# Stepwise changes to an antibody against a DUF302 protein

The target was a DUF302 domain-containing protein from Planotetraspora: MSDLEKRISAYGHAETVRRLEQEIGSRGATIYGRVDHAANAVSAGMRMPPTVVLIFGNPRGGTLIMQSAPAAAYDLPLRVLVREAGPEVLVEYRRPELLAAAFGLTAEAVAPLHVIDEIVLAATAPPSPEGRD

The starting antibody Fv, its heavy (HC) and light (LC) chains each numbered sequentially, was: VH: DVQLQESGPSLVKPSQTLSLTCSVTGDSISTKSWSWIRKFPGNRLEYMGYVNSDGRPSYNPSLKSRISITRDTSKNQYYLDLNSVTTEDTATYYCANYFNFYWGQGTLVTVSA VL: DIVLTQSPATLSVTPGNSVSLSCRASQSIGKLLHWYQQKSHESPRLLIKYAVARESGIPSRFSGSGSGTDFTLSINSVETEDFGMYFCQQRQSLLRTFGGGTKLEIK

Here is the predicted structure of the unmutated complex.
Amino acid sequence: MSDLEKRISAYGHAETVRRLEQEIGSRGATIYGRVDHAANAVSAGMRMPPTVVLIFGNPRGGTLIMQSAPAAAYDLPLRVLVREAGPEVLVEYRRPELLAAAFGLTAEAVAPLHVIDEIVLAATAPPSPEGRD
Amino acid sequence: DVQLQESGPSLVKPSQTLSLTCSVTGDSISTKSWSWIRKFPGNRLEYMGYVNSDGRPSYNPSLKSRISITRDTSKNQYYLDLNSVTTEDTATYYCANYFNFYWGQGTLVTVSA
Amino acid sequence: DIVLTQSPATLSVTPGNSVSLSCRASQSIGKLLHWYQQKSHESPRLLIKYAVARESGIPSRFSGSGSGTDFTLSINSVETEDFGMYFCQQRQSLLRTFGGGTKLEIK
Repeated sequence: MSDLEKRISAYGHAETVRRLEQEIGSRGATIYGRVDHAANAVSAGMRMPPTVVLIFGNPRGGTLIMQSAPAAAYDLPLRVLVREAGPEVLVEYRRPELLAAAFGLTAEAVAPLHVIDEIVLAATAPPSPEGRD
Repeated sequence: DVQLQESGPSLVKPSQTLSLTCSVTGDSISTKSWSWIRKFPGNRLEYMGYVNSDGRPSYNPSLKSRISITRDTSKNQYYLDLNSVTTEDTATYYCANYFNFYWGQGTLVTVSA
Repeated sequence: DIVLTQSPATLSVTPGNSVSLSCRASQSIGKLLHWYQQKSHESPRLLIKYAVARESGIPSRFSGSGSGTDFTLSINSVETEDFGMYFCQQRQSLLRTFGGGTKLEIK
């Protein structure tokens, strides 16, 4: 079983990252950090395909989880990986059920984290036939 | 907290445009996404679409040629326009946030000659 | 379109008894299912989000289960204020769809 859920984006890498940031913000979540691995590689005199990790969350949902299982703080807030893989742009993230398994949380406790599925869907889906994105 | 209220006419003639306003209080519409849903007689619910935080909409394909969802951030309102209505568009219209956690009270719109 | 089929269409129950309402999806939707209650002349009320997470303020007699294609809303010891319509909604696609509803009525 893969540790990461994977979606192919309809958009280029930079546009996919921009769309994710917009969807995160429009749902009231906070972006806590951004790691640009390709830029970091350049600073070391090396090259790799575009690879960005967005770190984001909602303190209310995260706090409830960490009150129940304090060690879950190691894997929160949520992270989403955007990377080029050949001709494709992939968006990858950990399924909430894996967090539950790792820290002994109930399905009910982690279910609100499925907001990440909705964020990624909105950021990666092709334009609606009647609209342009 | 967040409250949504629909307003607009309760009666619209066939072939005309149905126009509704959703007034939002307790939050700014400019940073979030907002949706319209309708309920037909007989209890069938239909998701009509949404407008996201940058003003771009997404529509139910069955409505795409007739629907427009727009907003006015200075008034903290967003709008539904449904063109060329028929009696089959008679329904209770709801505005709701993107996640559909908060709904307005709904407004019944009857399409009748 | 993702079709949600709710069964039964109508469920008659004596208060104090427990019931289960079914929602079946035409394709896998993971956990991306919400349950709503709607009483006459009211707007829909969110009960359960993401298949299993009870919304704040919802009585503990309501619970949700399932993933993939088969979902259940359970009401333990039904109370008279529970009757009305119950709808499921999927959010796996940007085109959200609803089930046809189950009417819960007092026997």

All structures and binding outcomes described here were computational predictions, not measurements.

## Step 1: LC Lys31 to Ala

Changing LC Lys31 to Ala in CDR-L1 was predicted to boost binding, and the variant became the working design. Both side chains lay against target His114, so the long, charged lysine seemed unnecessary for that contact. HC Ser33 also gained a hydrogen bond to target Arg27, though the contacts left the cause of the improvement unclear.

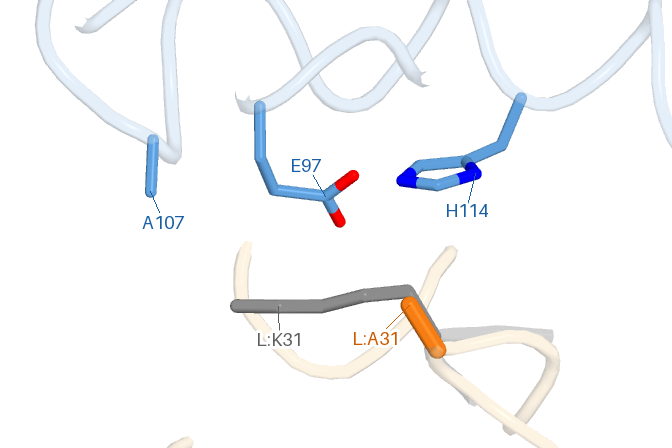
LC Lys31 (old, gray) to Ala (new, orange), with target Glu97, Ala107 and His114 in blue. Only one of the repeated predictions is pictured each time, with dashes for its possible hydrogen bonds; only those that persist from model to model count as bonds in the text.

## Step 2: LC Tyr50 to Phe and LC Leu94 to His

With LC Tyr50 changed to Phe and LC Leu94 to His, the variant came out far behind in the prediction and could not be placed reliably on the target. LC Tyr50, in CDR-L2, had covered a helical patch of target Ala111, Pro112, His114, Val115 and Glu118, hydrogen-bonding to the glutamate. Phenylalanine lacked the hydroxyl for that bond, while histidine brought polarity to a CDR-L3 site facing nonpolar target Leu121 and Ala122. Either could have been responsible.

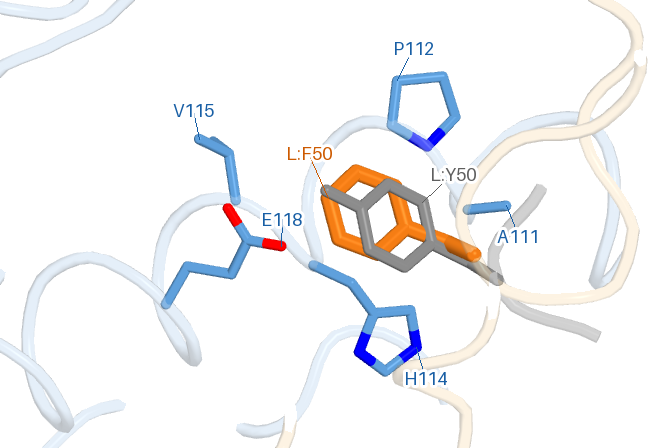
LC Tyr50 to Phe, with target Ala111, Pro112, His114, Val115 and Glu118.

## Step 3: HC Tyr50 to Arg

HC Tyr50 to Arg, in CDR-H2, gave a better predicted binder and was kept. The tyrosine had made no consistent target contact, whereas arginine formed a salt bridge with target Glu23. That pairing may have outweighed its closeness to positively charged target Arg27 and the rearrangement of nearby hydrogen bonds.

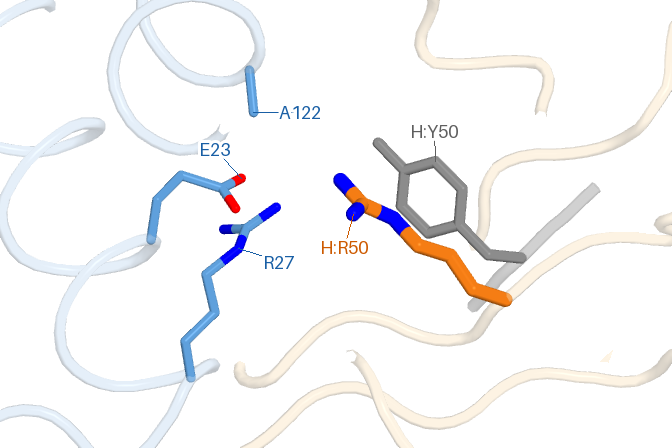
HC Tyr50 to Arg, with target Glu23, Arg27 and Ala122.

## Step 4: HC Lys32 to Asp and LC Tyr50 to His

Together, HC Lys32 to Asp and LC Tyr50 to His were predicted to diminish binding sharply, leaving no dependable model of the complex. The CDR-H1 lysine had rested on target Ser26 and the loop residue Gly28. Aspartate shortened it and reversed its charge, and histidine's smaller ring may not have spanned the tyrosine's patch.

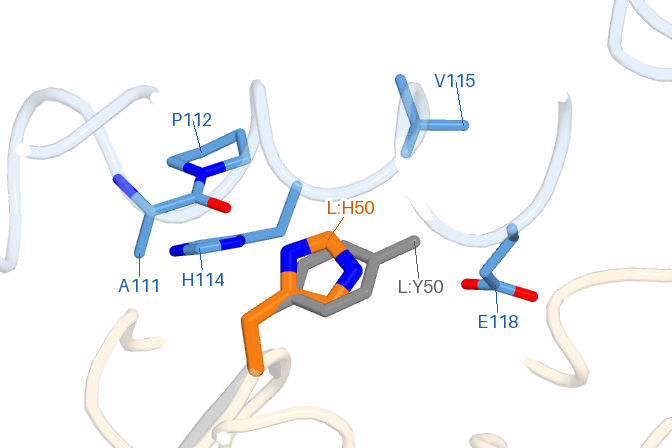
LC Tyr50 to His, overlaid on the earlier pose, with target Pro112, His114, Val115 and Glu118.

## Step 5: LC Tyr50 to Arg and LC Ser93 to His

Pairing LC Tyr50 to Arg with LC Ser93 to His made a much poorer predicted binder, whose position was uncertain. Arginine could in principle have paired with target Glu118, but offered no aromatic ring for the patch beside it. The CDR-L3 serine had only grazed target Leu121, and the effect of enlarging it could not be separated out.

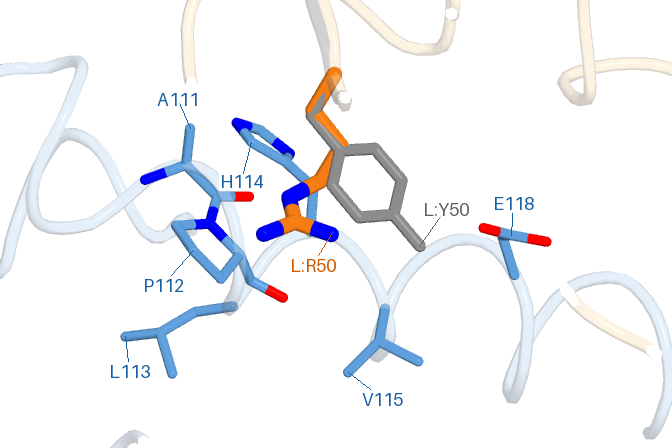
LC Tyr50 to Arg, overlaid on the earlier pose, with target Pro112, His114, Val115 and Glu118.

## Step 6: HC Lys32 to Arg and LC Tyr50 to Phe

The combination of HC Lys32 to Arg and LC Tyr50 to Phe fell well behind in the prediction. The arginine still touched target Ser26 and bonded to the backbone of target Gly25 instead of resting on Gly28. Phenylalanine covered the same patch as tyrosine but lost the hydrogen bond to target Glu118, and LC Arg96 lost its salt bridge there too. This suggested that the ring alone was insufficient, although the HC change may have contributed.

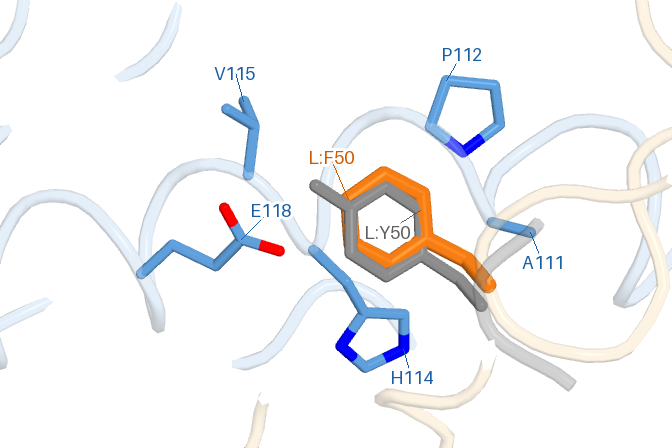
LC Tyr50 to Phe, with target Ala111, Pro112, His114, Val115 and Glu118.

## Step 7: HC Asp54 to Thr and LC Tyr50 to Ile

Predicted binding diminished greatly with HC Asp54 to Thr plus LC Tyr50 to Ile, and no trustworthy placement emerged. The CDR-H2 aspartate had hydrogen-bonded to target Gln22, a bond threonine might not preserve. Isoleucine was nonpolar, but had neither a flat ring nor a donor for target Glu118.

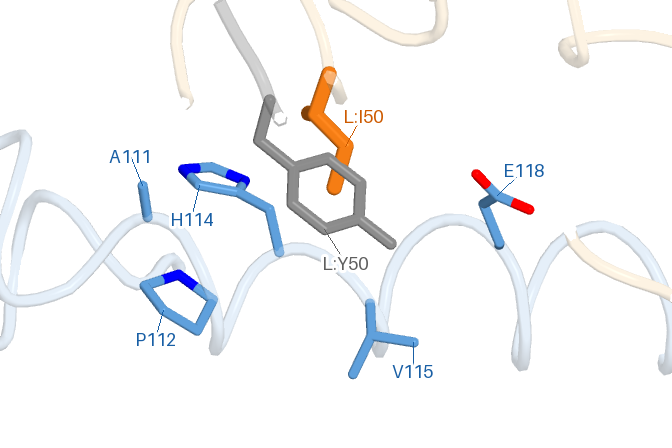
LC Tyr50 to Ile, with target Ala111, Pro112, His114, Val115 and Glu118.

## Step 8: HC Ser33 to Asn and LC Leu32 to Asn

Changing both HC Ser33 and LC Leu32 to Asn produced a far poorer predicted binder with no well-defined orientation. The CDR-H1 serine had shared a backbone hydrogen bond with target Ser26, and the CDR-L1 leucine had lain against target Asp117. Asparagine might have disturbed the first contact or fitted the second less snugly.

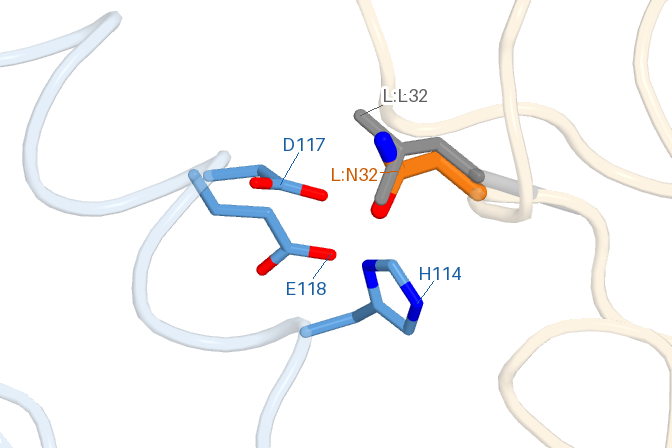
LC Leu32 to Asn, with target His114, Asp117 and Glu118.

## Step 9: LC Val52 to Leu and LC Gln92 to Tyr

LC Val52 to Leu and LC Gln92 to Tyr together came out ahead in the prediction, and both entered the working design. In CDR-L2, valine had touched target Ala107, and the longer leucine also reached Glu108. In CDR-L3, glutamine had only brushed target Arg7 and Leu121, whereas tyrosine settled against Leu121. Fuller packing plausibly helped, though neither change was tested alone.

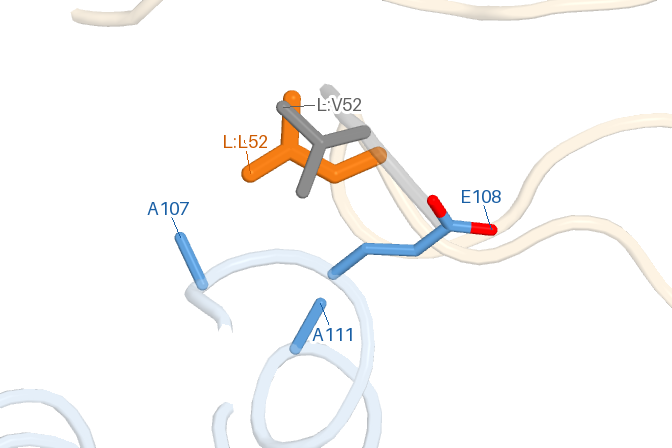
LC Val52 to Leu, with target Ala107, Glu108 and Ala111.

## Step 10: LC Arg91 to Glu

LC Arg91 to Glu, in CDR-L3, was predicted to diminish binding severely. The arginine had lain against target Glu118 and formed a salt bridge with it. Reversing the charge probably turned attraction into repulsion, and the antibody could no longer be positioned with confidence.

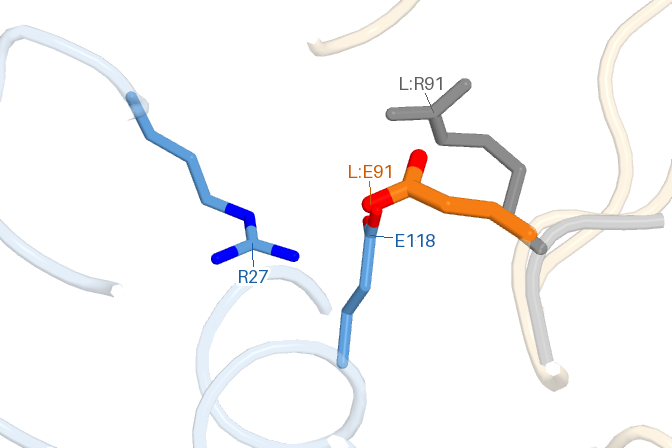
LC Arg91 to Glu, overlaid on the earlier pose, with target Arg27 and Glu118.

## Step 11: HC Tyr98 to Lys

HC Tyr98 to Lys, in CDR-H3, came out behind in the prediction. Tyrosine had pressed against target Arg27 and hydrogen-bonded to it, while lysine put a like charge beside it. The lysine did form a salt bridge with target Glu23, but HC Arg50 lost its own, so the new bridge appeared merely to replace an existing one.

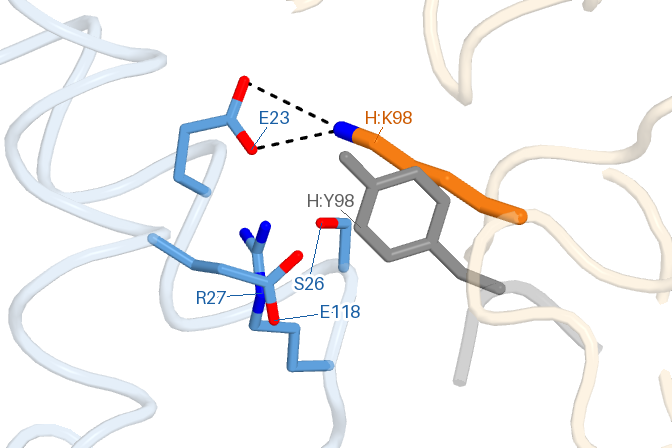
HC Tyr98 to Lys, with target Glu23, Ser26, Arg27 and Glu118.

## Step 12: LC Tyr50 to Asn

On its own, LC Tyr50 to Asn yielded a much poorer predicted binder without a reliable pose, isolating the tyrosine's importance. Asparagine could donate a hydrogen bond, but was probably too short to reach target Glu118 while covering Ala111, Pro112, His114 and Val115.

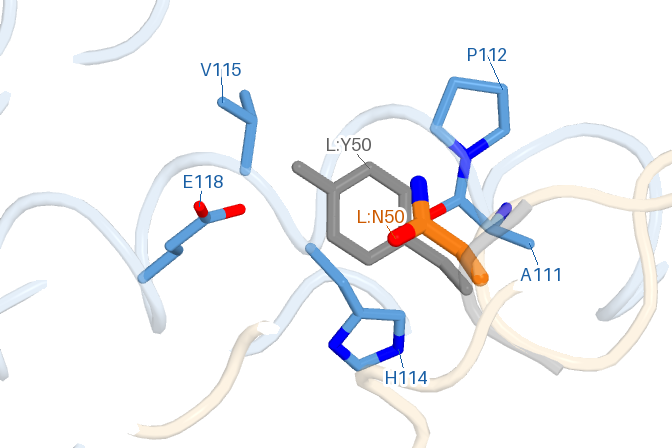
LC Tyr50 to Asn, overlaid on the earlier pose, with target Ala111, Pro112, His114, Val115 and Glu118.

## Step 13: HC Ser33 to Thr and HC Phe99 to Ile

Combining HC Ser33 to Thr with HC Phe99 to Ile was predicted to boost binding, and both were carried forward. Threonine hydrogen-bonded to target Ser26, as the serine backbone had, and isoleucine in CDR-H3 retained phenylalanine's contact with target Arg27. HC Tyr98 moved its hydrogen bond from target Arg27 to Glu23 and gained contact with Ser26, while HC Arg50 lost its salt bridge. These exchanges did not clearly explain the gain.

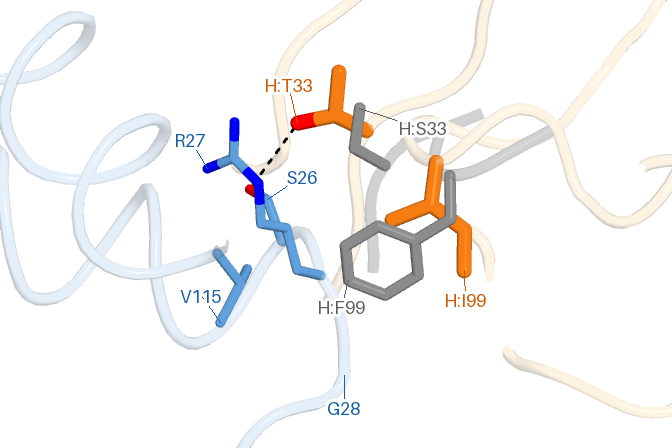
HC Ser33 to Thr and HC Phe99 to Ile, with target Ser26, Arg27, Gly28 and Val115.

## Step 14: LC Tyr50 to Lys and LC Leu94 to Phe

LC Tyr50 to Lys with LC Leu94 to Phe trailed the working design by a wide margin in the prediction, and its placement was unresolved. Lysine complemented target Glu118 in charge but lacked the ring that had covered Pro112, His114 and Val115. Phenylalanine may also have been too bulky where leucine had met target Ala122.

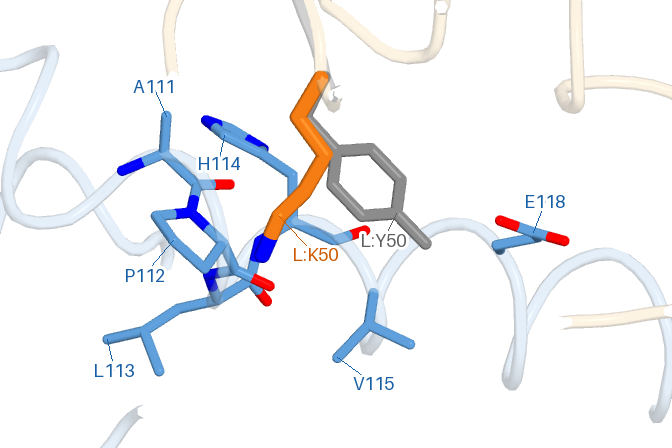
LC Tyr50 to Lys, overlaid on the earlier pose, with target Pro112, His114, Val115 and Glu118.

## The resulting design

The working design from step 13 was the best overall, a far better predicted binder than the start, with a confidently modelled interface. It carried Thr33, Arg50 and Ile99 in the HC, and Ala31, Leu52 and Tyr92 in the LC.

Its sequence was: VH: DVQLQESGPSLVKPSQTLSLTCSVTGDSISTKTWSWIRKFPGNRLEYMGRVNSDGRPSYNPSLKSRISITRDTSKNQYYLDLNSVTTEDTATYYCANYINFYWGQGTLVTVSA VL: DIVLTQSPATLSVTPGNSVSLSCRASQSIGALLHWYQQKSHESPRLLIKYALARESGIPSRFSGSGSGTDFTLSINSVETEDFGMYFCQQRYSLLRTFGGGTKLEIK

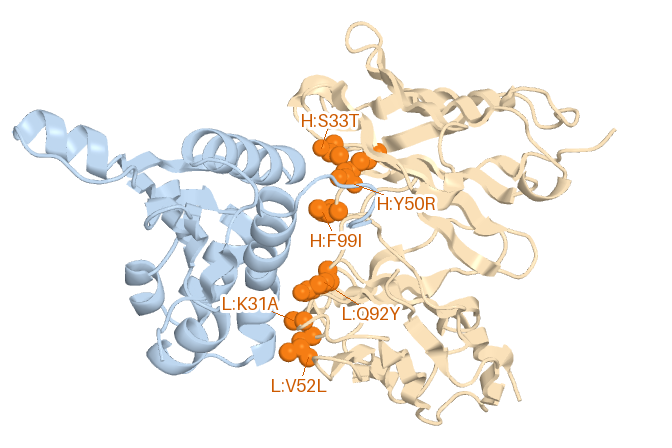
The final complex, with the target pale blue, the antibody pale orange and the changed side chains as orange spheres.

## What the predictions favored

Target Glu118 was central. The predictions favored meeting it with positive charge from LC Arg91 and LC Arg96 and a hydrogen bond from LC Tyr50, whose ring covered target Pro112, His114 and Val115. Around this core, they favored nonpolar or aromatic packing: LC Leu52 near target Ala107, LC Tyr92 on Leu121 and LC Leu94 on Ala122, with small LC Ala31 sufficing at His114.

Along target Glu23 to Arg27, they favored uncharged partners for Ser26 and Arg27, namely HC Thr33, HC Tyr98 and HC Ile99. HC Arg50 was preferred to tyrosine, although its salt bridge did not persist.

The predictions argued against an acid at LC position 91, lysine at HC position 98 and replacing LC Tyr50. Every variant lacking that tyrosine fell far behind, though most also carried another change.